User: A lone tyrosine sits among the mostly charged side chains of a helical patch on the target, a hemerythrin-like domain-containing protein from Flavobacteriales. What does a 90-residue minibinder need in order to fit there?

Target sequence: MELAVEIPQTKLAHLTYSVGLNLNEACVRHHKTLFFCWNIRAGIDKGVDLQRIVDYVNWYGQEILFKKFEIEEHFLFTLLDEDHYLVRRALKEHRRLKRLFKIDVKNPMKSLIYIEEELDLHIRFEEKQMFPEFEKNATQKKLKVIKEQFNTLLTNTDWKDQFWL

Starting binder: MSDKKVEVDVEDVKALIDIRLKQAGLKSIPEEKAEEIAKEIIKLVNKKYGEDPNSDEDQAIDDIMDLIYKMLQKGKGNPGKLTPELLKKI

Computed backbone of the complex, before any changes:
């Protein structure tokens, strides 16, 4: 085991496989959430009817994003103390995003711009700042549970009006 | 216990500034500059909400995000122009 070889082939395979799940892998929806943000921006840039974008946003919130937030709050954020500053920030950002998804009918463009920008940054904040801290406390058993919870979101990914194309 | 007491401090506002800068595709600004802007924003928000200990933190966050957005619009996306003086023009 204490190999004269400083990094044996088994350890190298471990570094590529046996780290197992990390939080980005367990939370498979992040790239799709970033894609959702891009789709809003693409629709705005193309000048499509804002109601088409609003309908997409309402659907994504109800079927995907708010369920993602519940999974994170129940299974992921509990990996740190509830008063940890990263958890407090993430919860404030979740509440803010939920408020933004109540799109202002008098100014839907402002809501859409805020949504696509703030959600993108929220996802990047989770990946770059929260996940490294969470992984200090995450066991492979907990990561498997988290991944199973996020997998329940895969059945609601079809949206017909792909206005961003 | 007034568990619903709103409390927005300088560090919270600095994080909100960073969010808006990244939204605009802009580089982070120096910590001292962010702190100066954050202190001015808190001053403006406190003036609006006065001394009401029951101020809604969520509403204060929403107002702060709007102020930062307007500041960036006034600075035309140049992070070098982000100053407390720019806020006073809003």
């Amino acid at each position: 085991m204490e190999l004269a070889v400083e990094i044996p082939q088994t350890k190298l395979a471990h570094l590529t496989y046996s780290v197992g799940l990390n939080l980005n892998e367990a939370c498979v929806r992040h790239h799709k959430t970033l894609f959702f943000c891009w789709n809003i921006r693409a629709g705005i840039d193309k000048g499509v009817d804002l109601q088409r974008i609003v309908d997409y946003v309402n659907w994504y919130g109800q079927e995907i994003l708010f369920k993602k937030f519940e999974i994170e709050e129940h299974f992921l954020f509990t990996l740190l103390d509830e008063d940890h500053y990263l958890v407090r920030r993430a919860l404030k950002e979740h509440r803010r995003l939920k408020r933004l998804f109540k799109i202002d009918v008098k100014n839907p463009m402002k809501s859409l711009i805020y949504i696509e920008e703030e959600l993108d940054l929220h996802i990047r904040f989770e990946e770059k700042q929260m996940f490294p801290e969470f992984e200090k406390n995450a066991t492979q058993k907990k990561l498997k549970v988290i991944k199973e919870q996020f997998n329940t979101l895969l059945t609601n990914t079809d949206w017909k009006d792909q206005f961003w194309l | 216990m007034s568990d619903k007491k709103v409390e927005v401090d300088v560090e919270d506002v600095k994080a909100l500034i960073d969010i808006r800068l990244k939204q605009a595709g802009l580089k982070s600004i120096p910590e001292e500059k962010a702190e100066e802007i954050a202190k001015e924003i808190i001053k403006l928000v406190n003036k609006k909400y006065g001394e009401d200990p029951n101020s809604d933190e969520d509403q204060a966050i929403d107002d702060i995000m709007d102020l930062i957005y307007k500041m960036l619009q006034k600075g035309k996306g140049n992070p070098g122009k982000l100053t407390p003086e720019l806020l006073k023009k809003i």

Advisor: The structures and outcomes that follow are computed predictions, with no binding measurements behind them. Each step makes one replacement in the parent, meaning the best binder so far, and is compared with that parent.

User: Binder Gln23, in helix 1, rests against target Glu117. True or false: with p.Gln23Gly, the binder no longer binds as well as the parent.

Advisor: False; it is predicted to bind far better, and this variant becomes the parent. Gly23 only grazes target Glu117 and Leu121, and the binder shifts its position. Removing the side chain may let helix 1 settle more comfortably against the target.

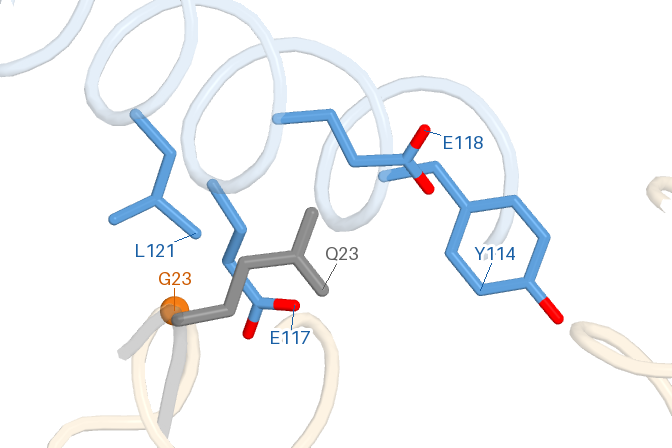
Close-up of p.Gln23Gly, with the old side chain in gray, the new residue in orange and target Tyr114, Glu117, Glu118 and Leu121 in blue. These views use one predicted model apiece and draw its polar contacts as dashes; the text follows the consensus of the predictions, so the two can differ.

User: In helix 3, binder Tyr69 lies against target Lys110 and Tyr114. Does p.Tyr69Phe leave binding intact?

Advisor: No, predicted binding is badly impaired, and the variant has no reliable placement on the target. Phenylalanine keeps the ring and lacks only the hydroxyl, so that polar tip seems to matter, although the parent's contacts do not show why.

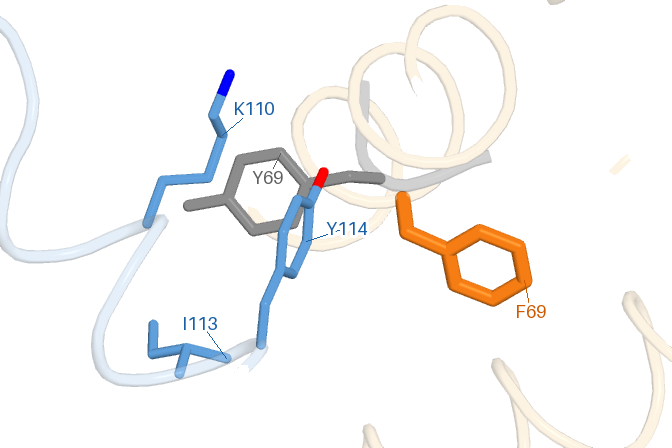
The p.Tyr69Phe variant overlaid on the parent's pose, beside target Lys110, Ile113 and Tyr114.

User: Binder Gly23 just brushes target Glu117 and Leu121. Predict the consequence of p.Gly23Leu for target engagement.

Advisor: Probably much weaker engagement, with no dependable bound arrangement. A leucine might look like a natural partner for target Leu121, but the likely difficulty is finding room for it where helix 1 approaches the target.

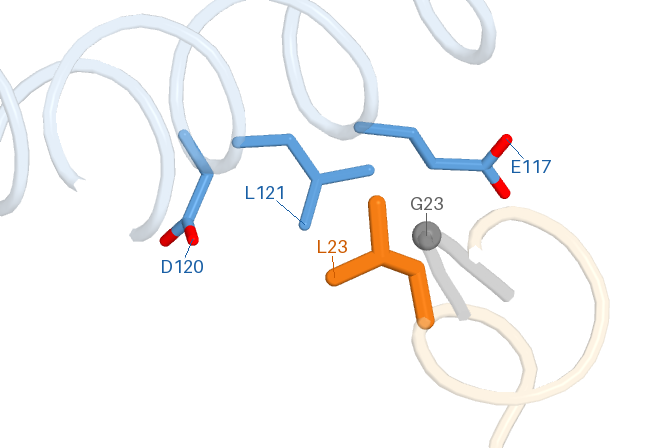
Target Glu117, Asp120 and Leu121 around p.Gly23Leu, drawn in the parent's pose.

User: Binder Asp58, in helix 3, forms salt bridges with target Arg95 and Arg99 and also presses against the latter. Is p.Asp58Leu harmful or helpful?

Advisor: Very harmful, according to the prediction, which yields no trustworthy complex. Leucine branches much as aspartate does but carries no charge, so it presumably leaves the two arginines without their acidic partner.

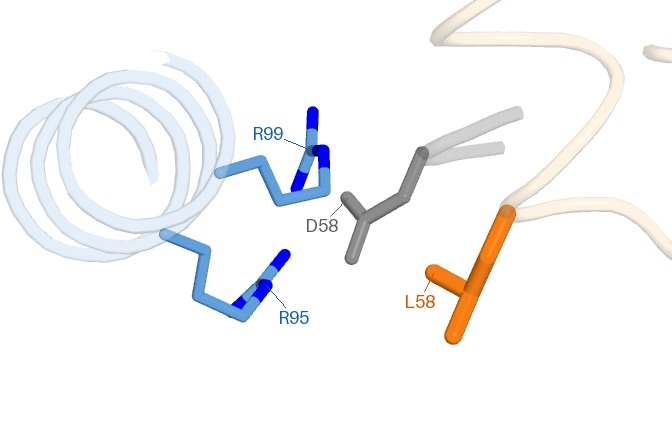
The p.Asp58Leu variant superimposed on the parent, with target Arg95 and Arg99.

User: Next door, binder Glu57 lies along target Lys92 and makes a salt bridge to it. True or false: with p.Glu57Tyr, the binder no longer binds as well as the parent.

Advisor: True, it is expected to bind far less well, and its placement is uncertain. A tyrosine ring can lie along a lysine, but here the lost charge, the added bulk or both seem to outweigh any such benefit.

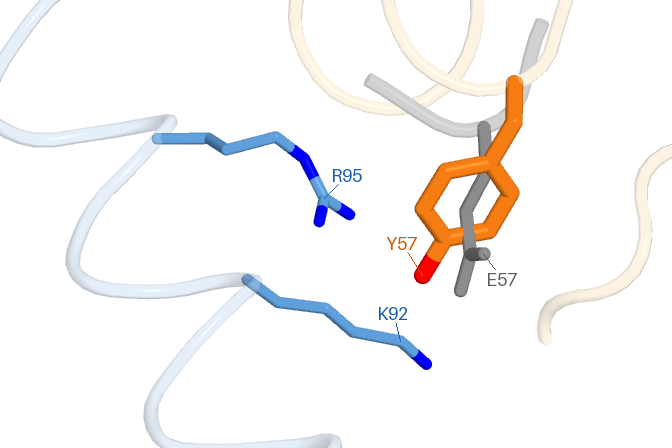
Target Lys92 and Arg95 beside p.Glu57Tyr, shown in the parent's pose.

User: Binder Ala24, in helix 1, makes only glancing contact with target Glu117. Does p.Ala24Val leave binding intact?

Advisor: No, it impairs predicted binding, though less severely than the other losses so far. Val24 makes the same glancing contact, so the contacts do not explain the result. One possibility is that valine, which branches next to the backbone, suits the helix less well than alanine.

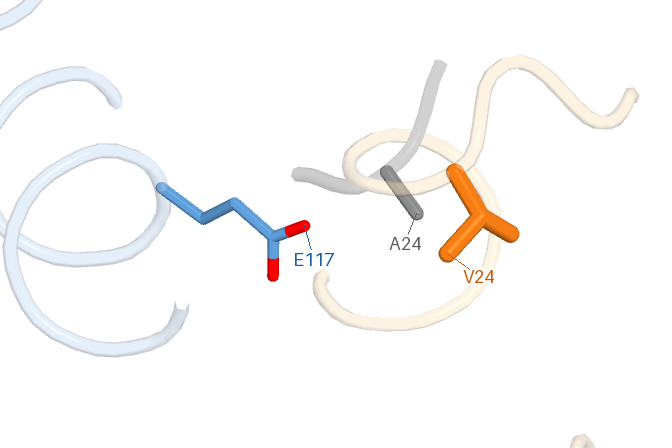
Close-up of p.Ala24Val with target Glu117.

User: Binder Arg20, also in helix 1, leans on target Tyr114 and forms salt bridges with Glu117 and Glu118, but sits near the like charge of target Arg96. Predict the consequence of p.Arg20Phe for target engagement.

Advisor: Probably far weaker engagement; no convincing complex emerges. Phenylalanine would remove the repulsion and could in principle stack with the tyrosine, but that seems poor compensation for giving up two salt bridges.

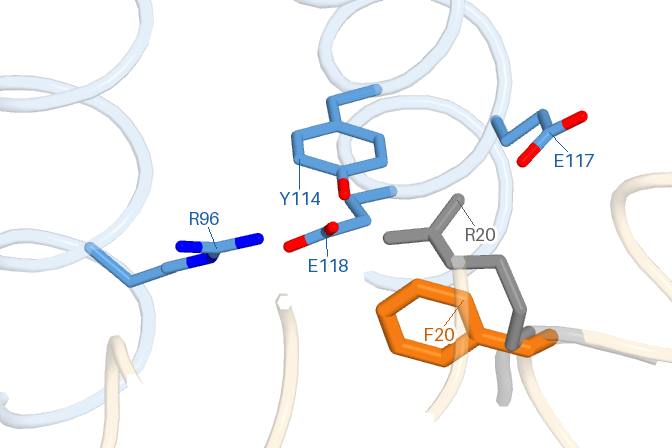
The p.Arg20Phe variant laid over the parent, among target Arg96, Tyr114, Glu117 and Glu118.

User: Back to binder Asp58 and its salt bridges with target Arg95 and Arg99. Is p.Asp58Trp harmful or helpful?

Advisor: Strongly harmful, apparently, as the prediction cannot place the binder with confidence. Tryptophan can stack against arginine, yet a large neutral ring is probably no substitute for a compact carboxylate that reaches two of them.

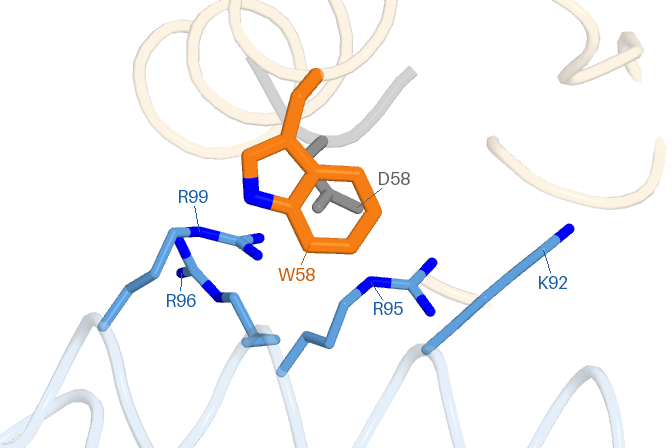
Target Lys92, Arg95, Arg96 and Arg99 around p.Asp58Trp, in the parent's pose.

User: Binder Asp66, in helix 3, has a salt bridge to target Lys110 and a hydrogen bond to target Tyr114. True or false: with p.Asp66Asn, the binder no longer binds as well as the parent.

Advisor: True, it is modelled as binding less well. The binder adopts a different pose, in which Asn66 has neither bond and only skims the tyrosine. Since the two side chains are almost the same size, the charge probably helps hold this part of the helix in register.

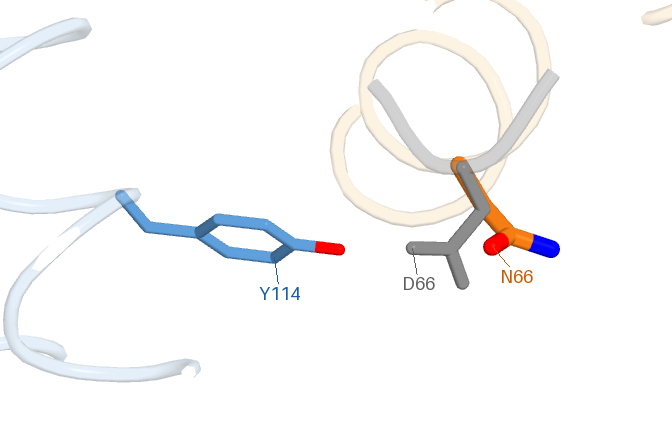
Close-up of p.Asp66Asn and target Tyr114, with the parent laid onto the variant's pose.

User: Does p.Asp58Met leave binding intact? It puts a flexible chain where the binder's aspartate pairs with target Arg95 and Arg99.

Advisor: No, computed binding drops steeply, and the bound arrangement is unresolved. Branched, aromatic and flexible hydrophobic residues all fare badly here, which points to the missing negative charge more than to any one shape.

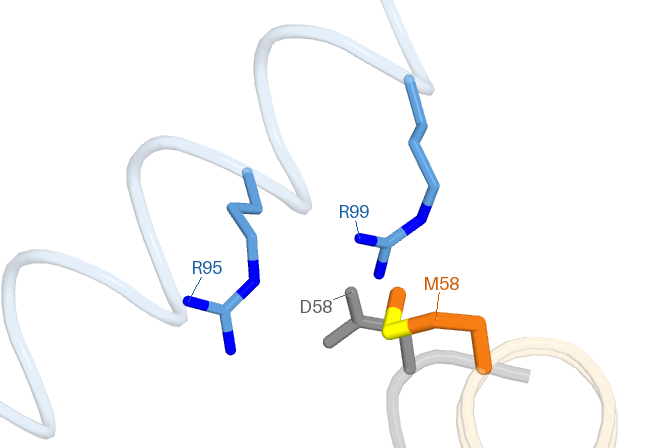
The p.Asp58Met variant in the parent's pose, next to target Arg95 and Arg99.

User: This step returns to binder Gly23, in faint contact with target Glu117 and Leu121. Predict the consequence of p.Gly23Val for target engagement.

Advisor: Probably much weaker engagement. Val23 presses on target Glu117, the pose shifts, and binder Lys22 loses its packing against target Leu121. New salt bridges do appear, from binder Glu7 to target Arg88 and Lys92 and from binder Asp12 to target Arg89. They seem not to make up for displacing helix 1, so added contacts need not mean a better design.

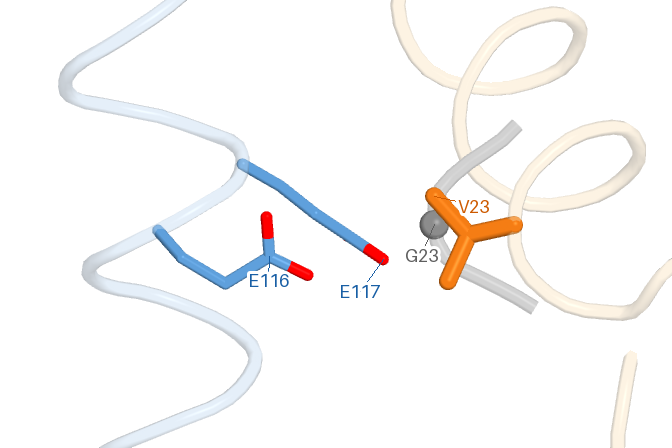
Target Glu116 and Glu117 near p.Gly23Val, with the parent laid onto the variant's pose.

User: Binder Asp62, in helix 3, forms salt bridges with target Arg96 and Arg99. Is p.Asp62Gln harmful or helpful?

Advisor: Harmful, by a wide predicted margin, with no reliable pose to inspect. Glutamine can still form hydrogen bonds, but it is longer and neutral, which suggests that polarity alone does not satisfy these arginines.

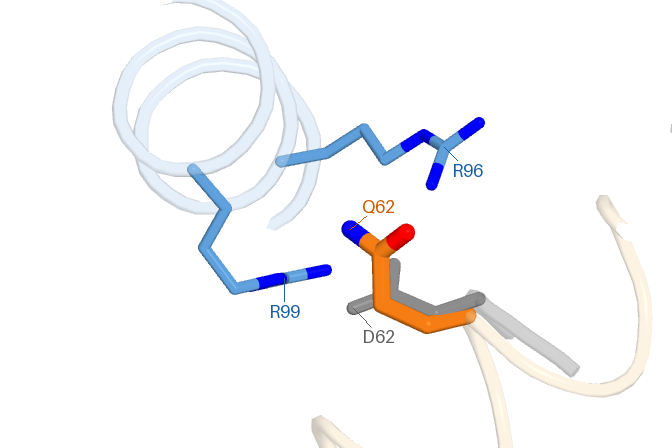
The p.Asp62Gln variant overlaid on the parent, facing target Arg96 and Arg99.

User: Serine adds little bulk where binder Gly23 grazes target Glu117 and Leu121. True or false: with p.Gly23Ser, the binder no longer binds as well as the parent.

Advisor: True, it is predicted to bind far less well. Ser23 sits against target Glu117 and binder Ile61 gains contact with target Lys92, but binder Lys22 again loses its packing with target Leu121. Glutamine, leucine, valine and serine all trail glycine, so even a small side chain seems to disturb the fit.

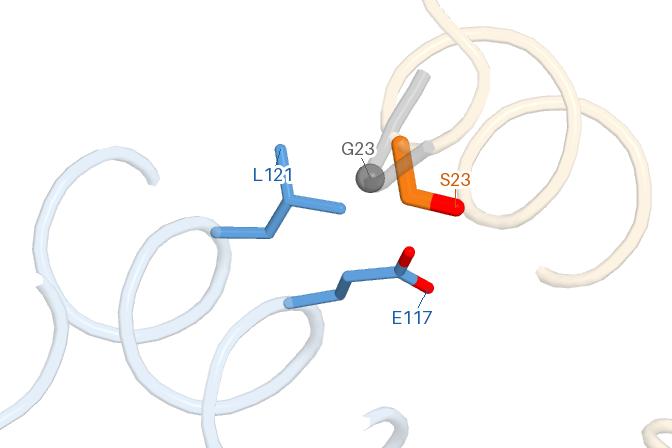
Close-up of p.Gly23Ser with target Glu117 and Leu121.

User: Take binder Asp62 again, paired with target Arg96 and Arg99. Does p.Asp62His leave binding intact?

Advisor: No, it is expected to impair binding severely, and no well-defined complex results. Like glutamine, histidine is polar, larger than aspartate and not negatively charged. Both outcomes fit a need for a short acidic side chain.

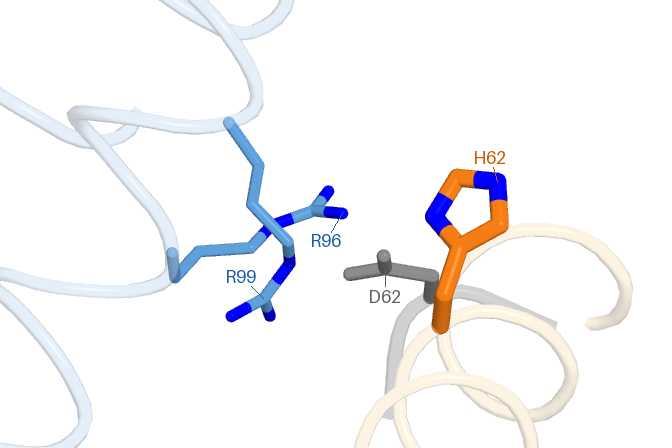
Target Arg96 and Arg99 with p.Asp62His, drawn in the parent's pose.

User: Binder Tyr69 rests on target Lys110 and Tyr114. Predict the consequence of p.Tyr69Arg for target engagement.

Advisor: Probably far weaker engagement, with the binder's position left in doubt. Arginine gives up the ring and may bring positive charge close to the lysine. Taken with the phenylalanine result, this suggests that the position favors ring and hydroxyl together.

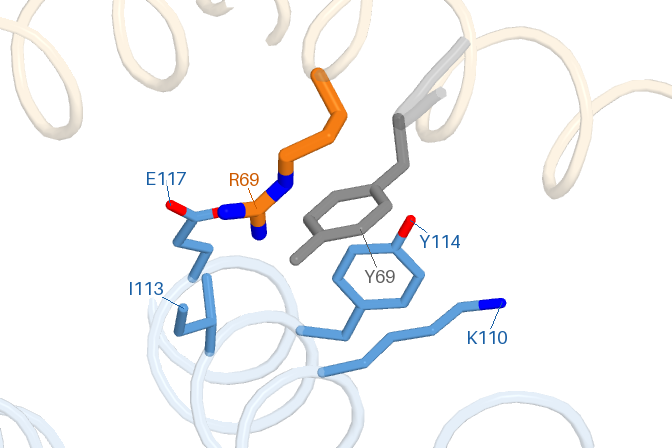
Close-up of p.Tyr69Arg with target Lys110, Ile113, Tyr114 and Glu117.

User: Binder Met65, in helix 3, nestles against target Arg96 and Glu118 and has a backbone hydrogen bond with target Tyr114. Is p.Met65Arg harmful or helpful?

Advisor: Helpful, apparently: predicted binding improves, and this variant, still carrying Gly23, becomes the parent. Arg65 keeps the backbone hydrogen bond, lies against target Tyr114 and Glu118, and forms salt bridges with Glu117 and Glu118. As the pose shifts, binder Asp12 pairs with target Arg89, and binder Ala15 and Leu16 meet target Leu121. Binder Arg20 gives up its contacts with target Tyr114 and Glu118 but escapes the like charge of Arg96. The gain plausibly reflects both the new charge pairing and this wider rearrangement.

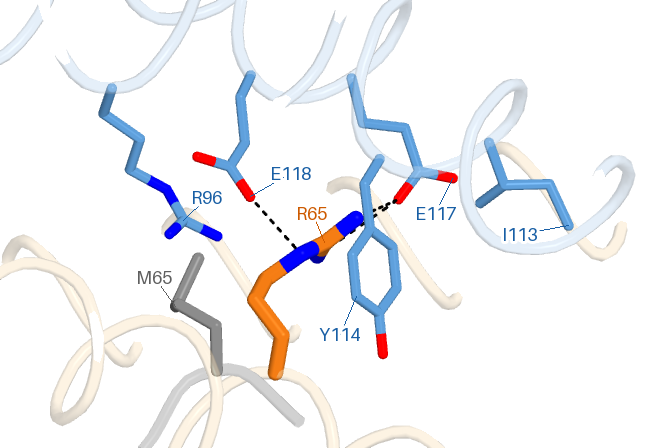
Close-up of p.Met65Arg among target Arg96, Ile113, Tyr114, Glu117 and Glu118.

User: Binder Arg65 now touches target Tyr114 and bridges Glu117 and Glu118. True or false: with p.Arg65Lys, the binder no longer binds as well as the parent.

Advisor: True, modelled binding is far weaker, and no pose can be trusted. Positive charge alone therefore seems insufficient. Arginine's broad, flat guanidinium group can donate hydrogen bonds in several directions, which probably lets it span both glutamates better than lysine's single amine.

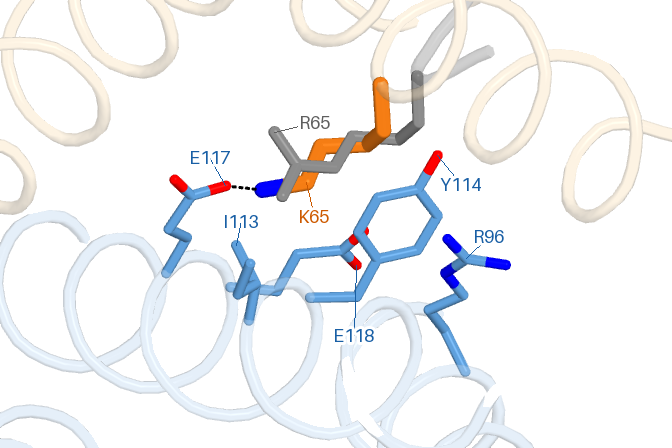
Target Arg96, Ile113, Tyr114, Glu117 and Glu118 around p.Arg65Lys.

User: Starting from the same binder arginine and its contacts with target Tyr114, Glu117 and Glu118, does p.Arg65Glu leave binding intact?

Advisor: No, it greatly impairs predicted binding and leaves no credible bound structure. Reversing the charge would put an acid beside two target acids, probably turning attraction into repulsion. The parent keeps Arg65.

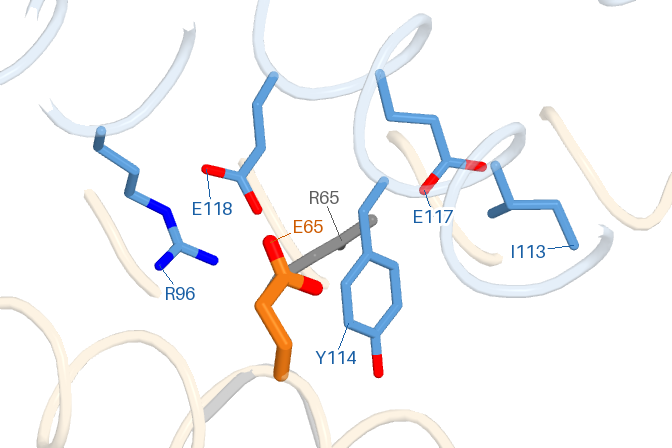
The p.Arg65Glu variant in the parent's pose, with target Arg96, Ile113, Tyr114, Glu117 and Glu118.

User: Which design ranks highest overall?

Advisor: The one carrying p.Gln23Gly/p.Met65Arg. It ranks far above the starting binder, and its interface is predicted with confidence.

Final binder: MSDKKVEVDVEDVKALIDIRLKGAGLKSIPEEKAEEIAKEIIKLVNKKYGEDPNSDEDQAIDDIRDLIYKMLQKGKGNPGKLTPELLKKI

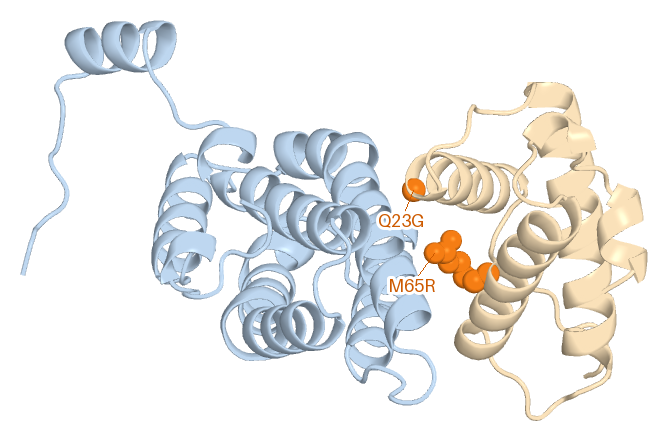
The whole final complex, with the target in pale blue, the binder in pale orange and the p.Gln23Gly/p.Met65Arg positions as orange spheres.

User: So what does this target want from a binder?

Advisor: The predictions favor matching charge patch by patch. On binder helix 3, Asp58 and Asp62 face the target's arginines, both pairing with Arg96 and Arg99 in the final complex, while binder Asp66 links to target Lys110 and Tyr114. The target's acidic patch favors arginine: binder Arg65 spans Glu117 and Glu118, and binder Arg20 adds a salt bridge to Glu117 while resting on target Ile113.

Along binder helix 1, Ala15, Leu16 and Ile19 supply nonpolar contact with target Leu121, though no step tests them. Glycine is preferred at binder position 23, and alanine over valine at 24. Binder Glu57 and Tyr69 are not among the final contacts, but their replacements fare badly in the earlier parent, so keeping them is the cautious choice.

The predictions argue against adding a side chain at binder position 23, trading the helix 3 acids for neutral residues, even polar ones, putting a nonpolar ring at 20, or using lysine or glutamate in place of arginine at 65.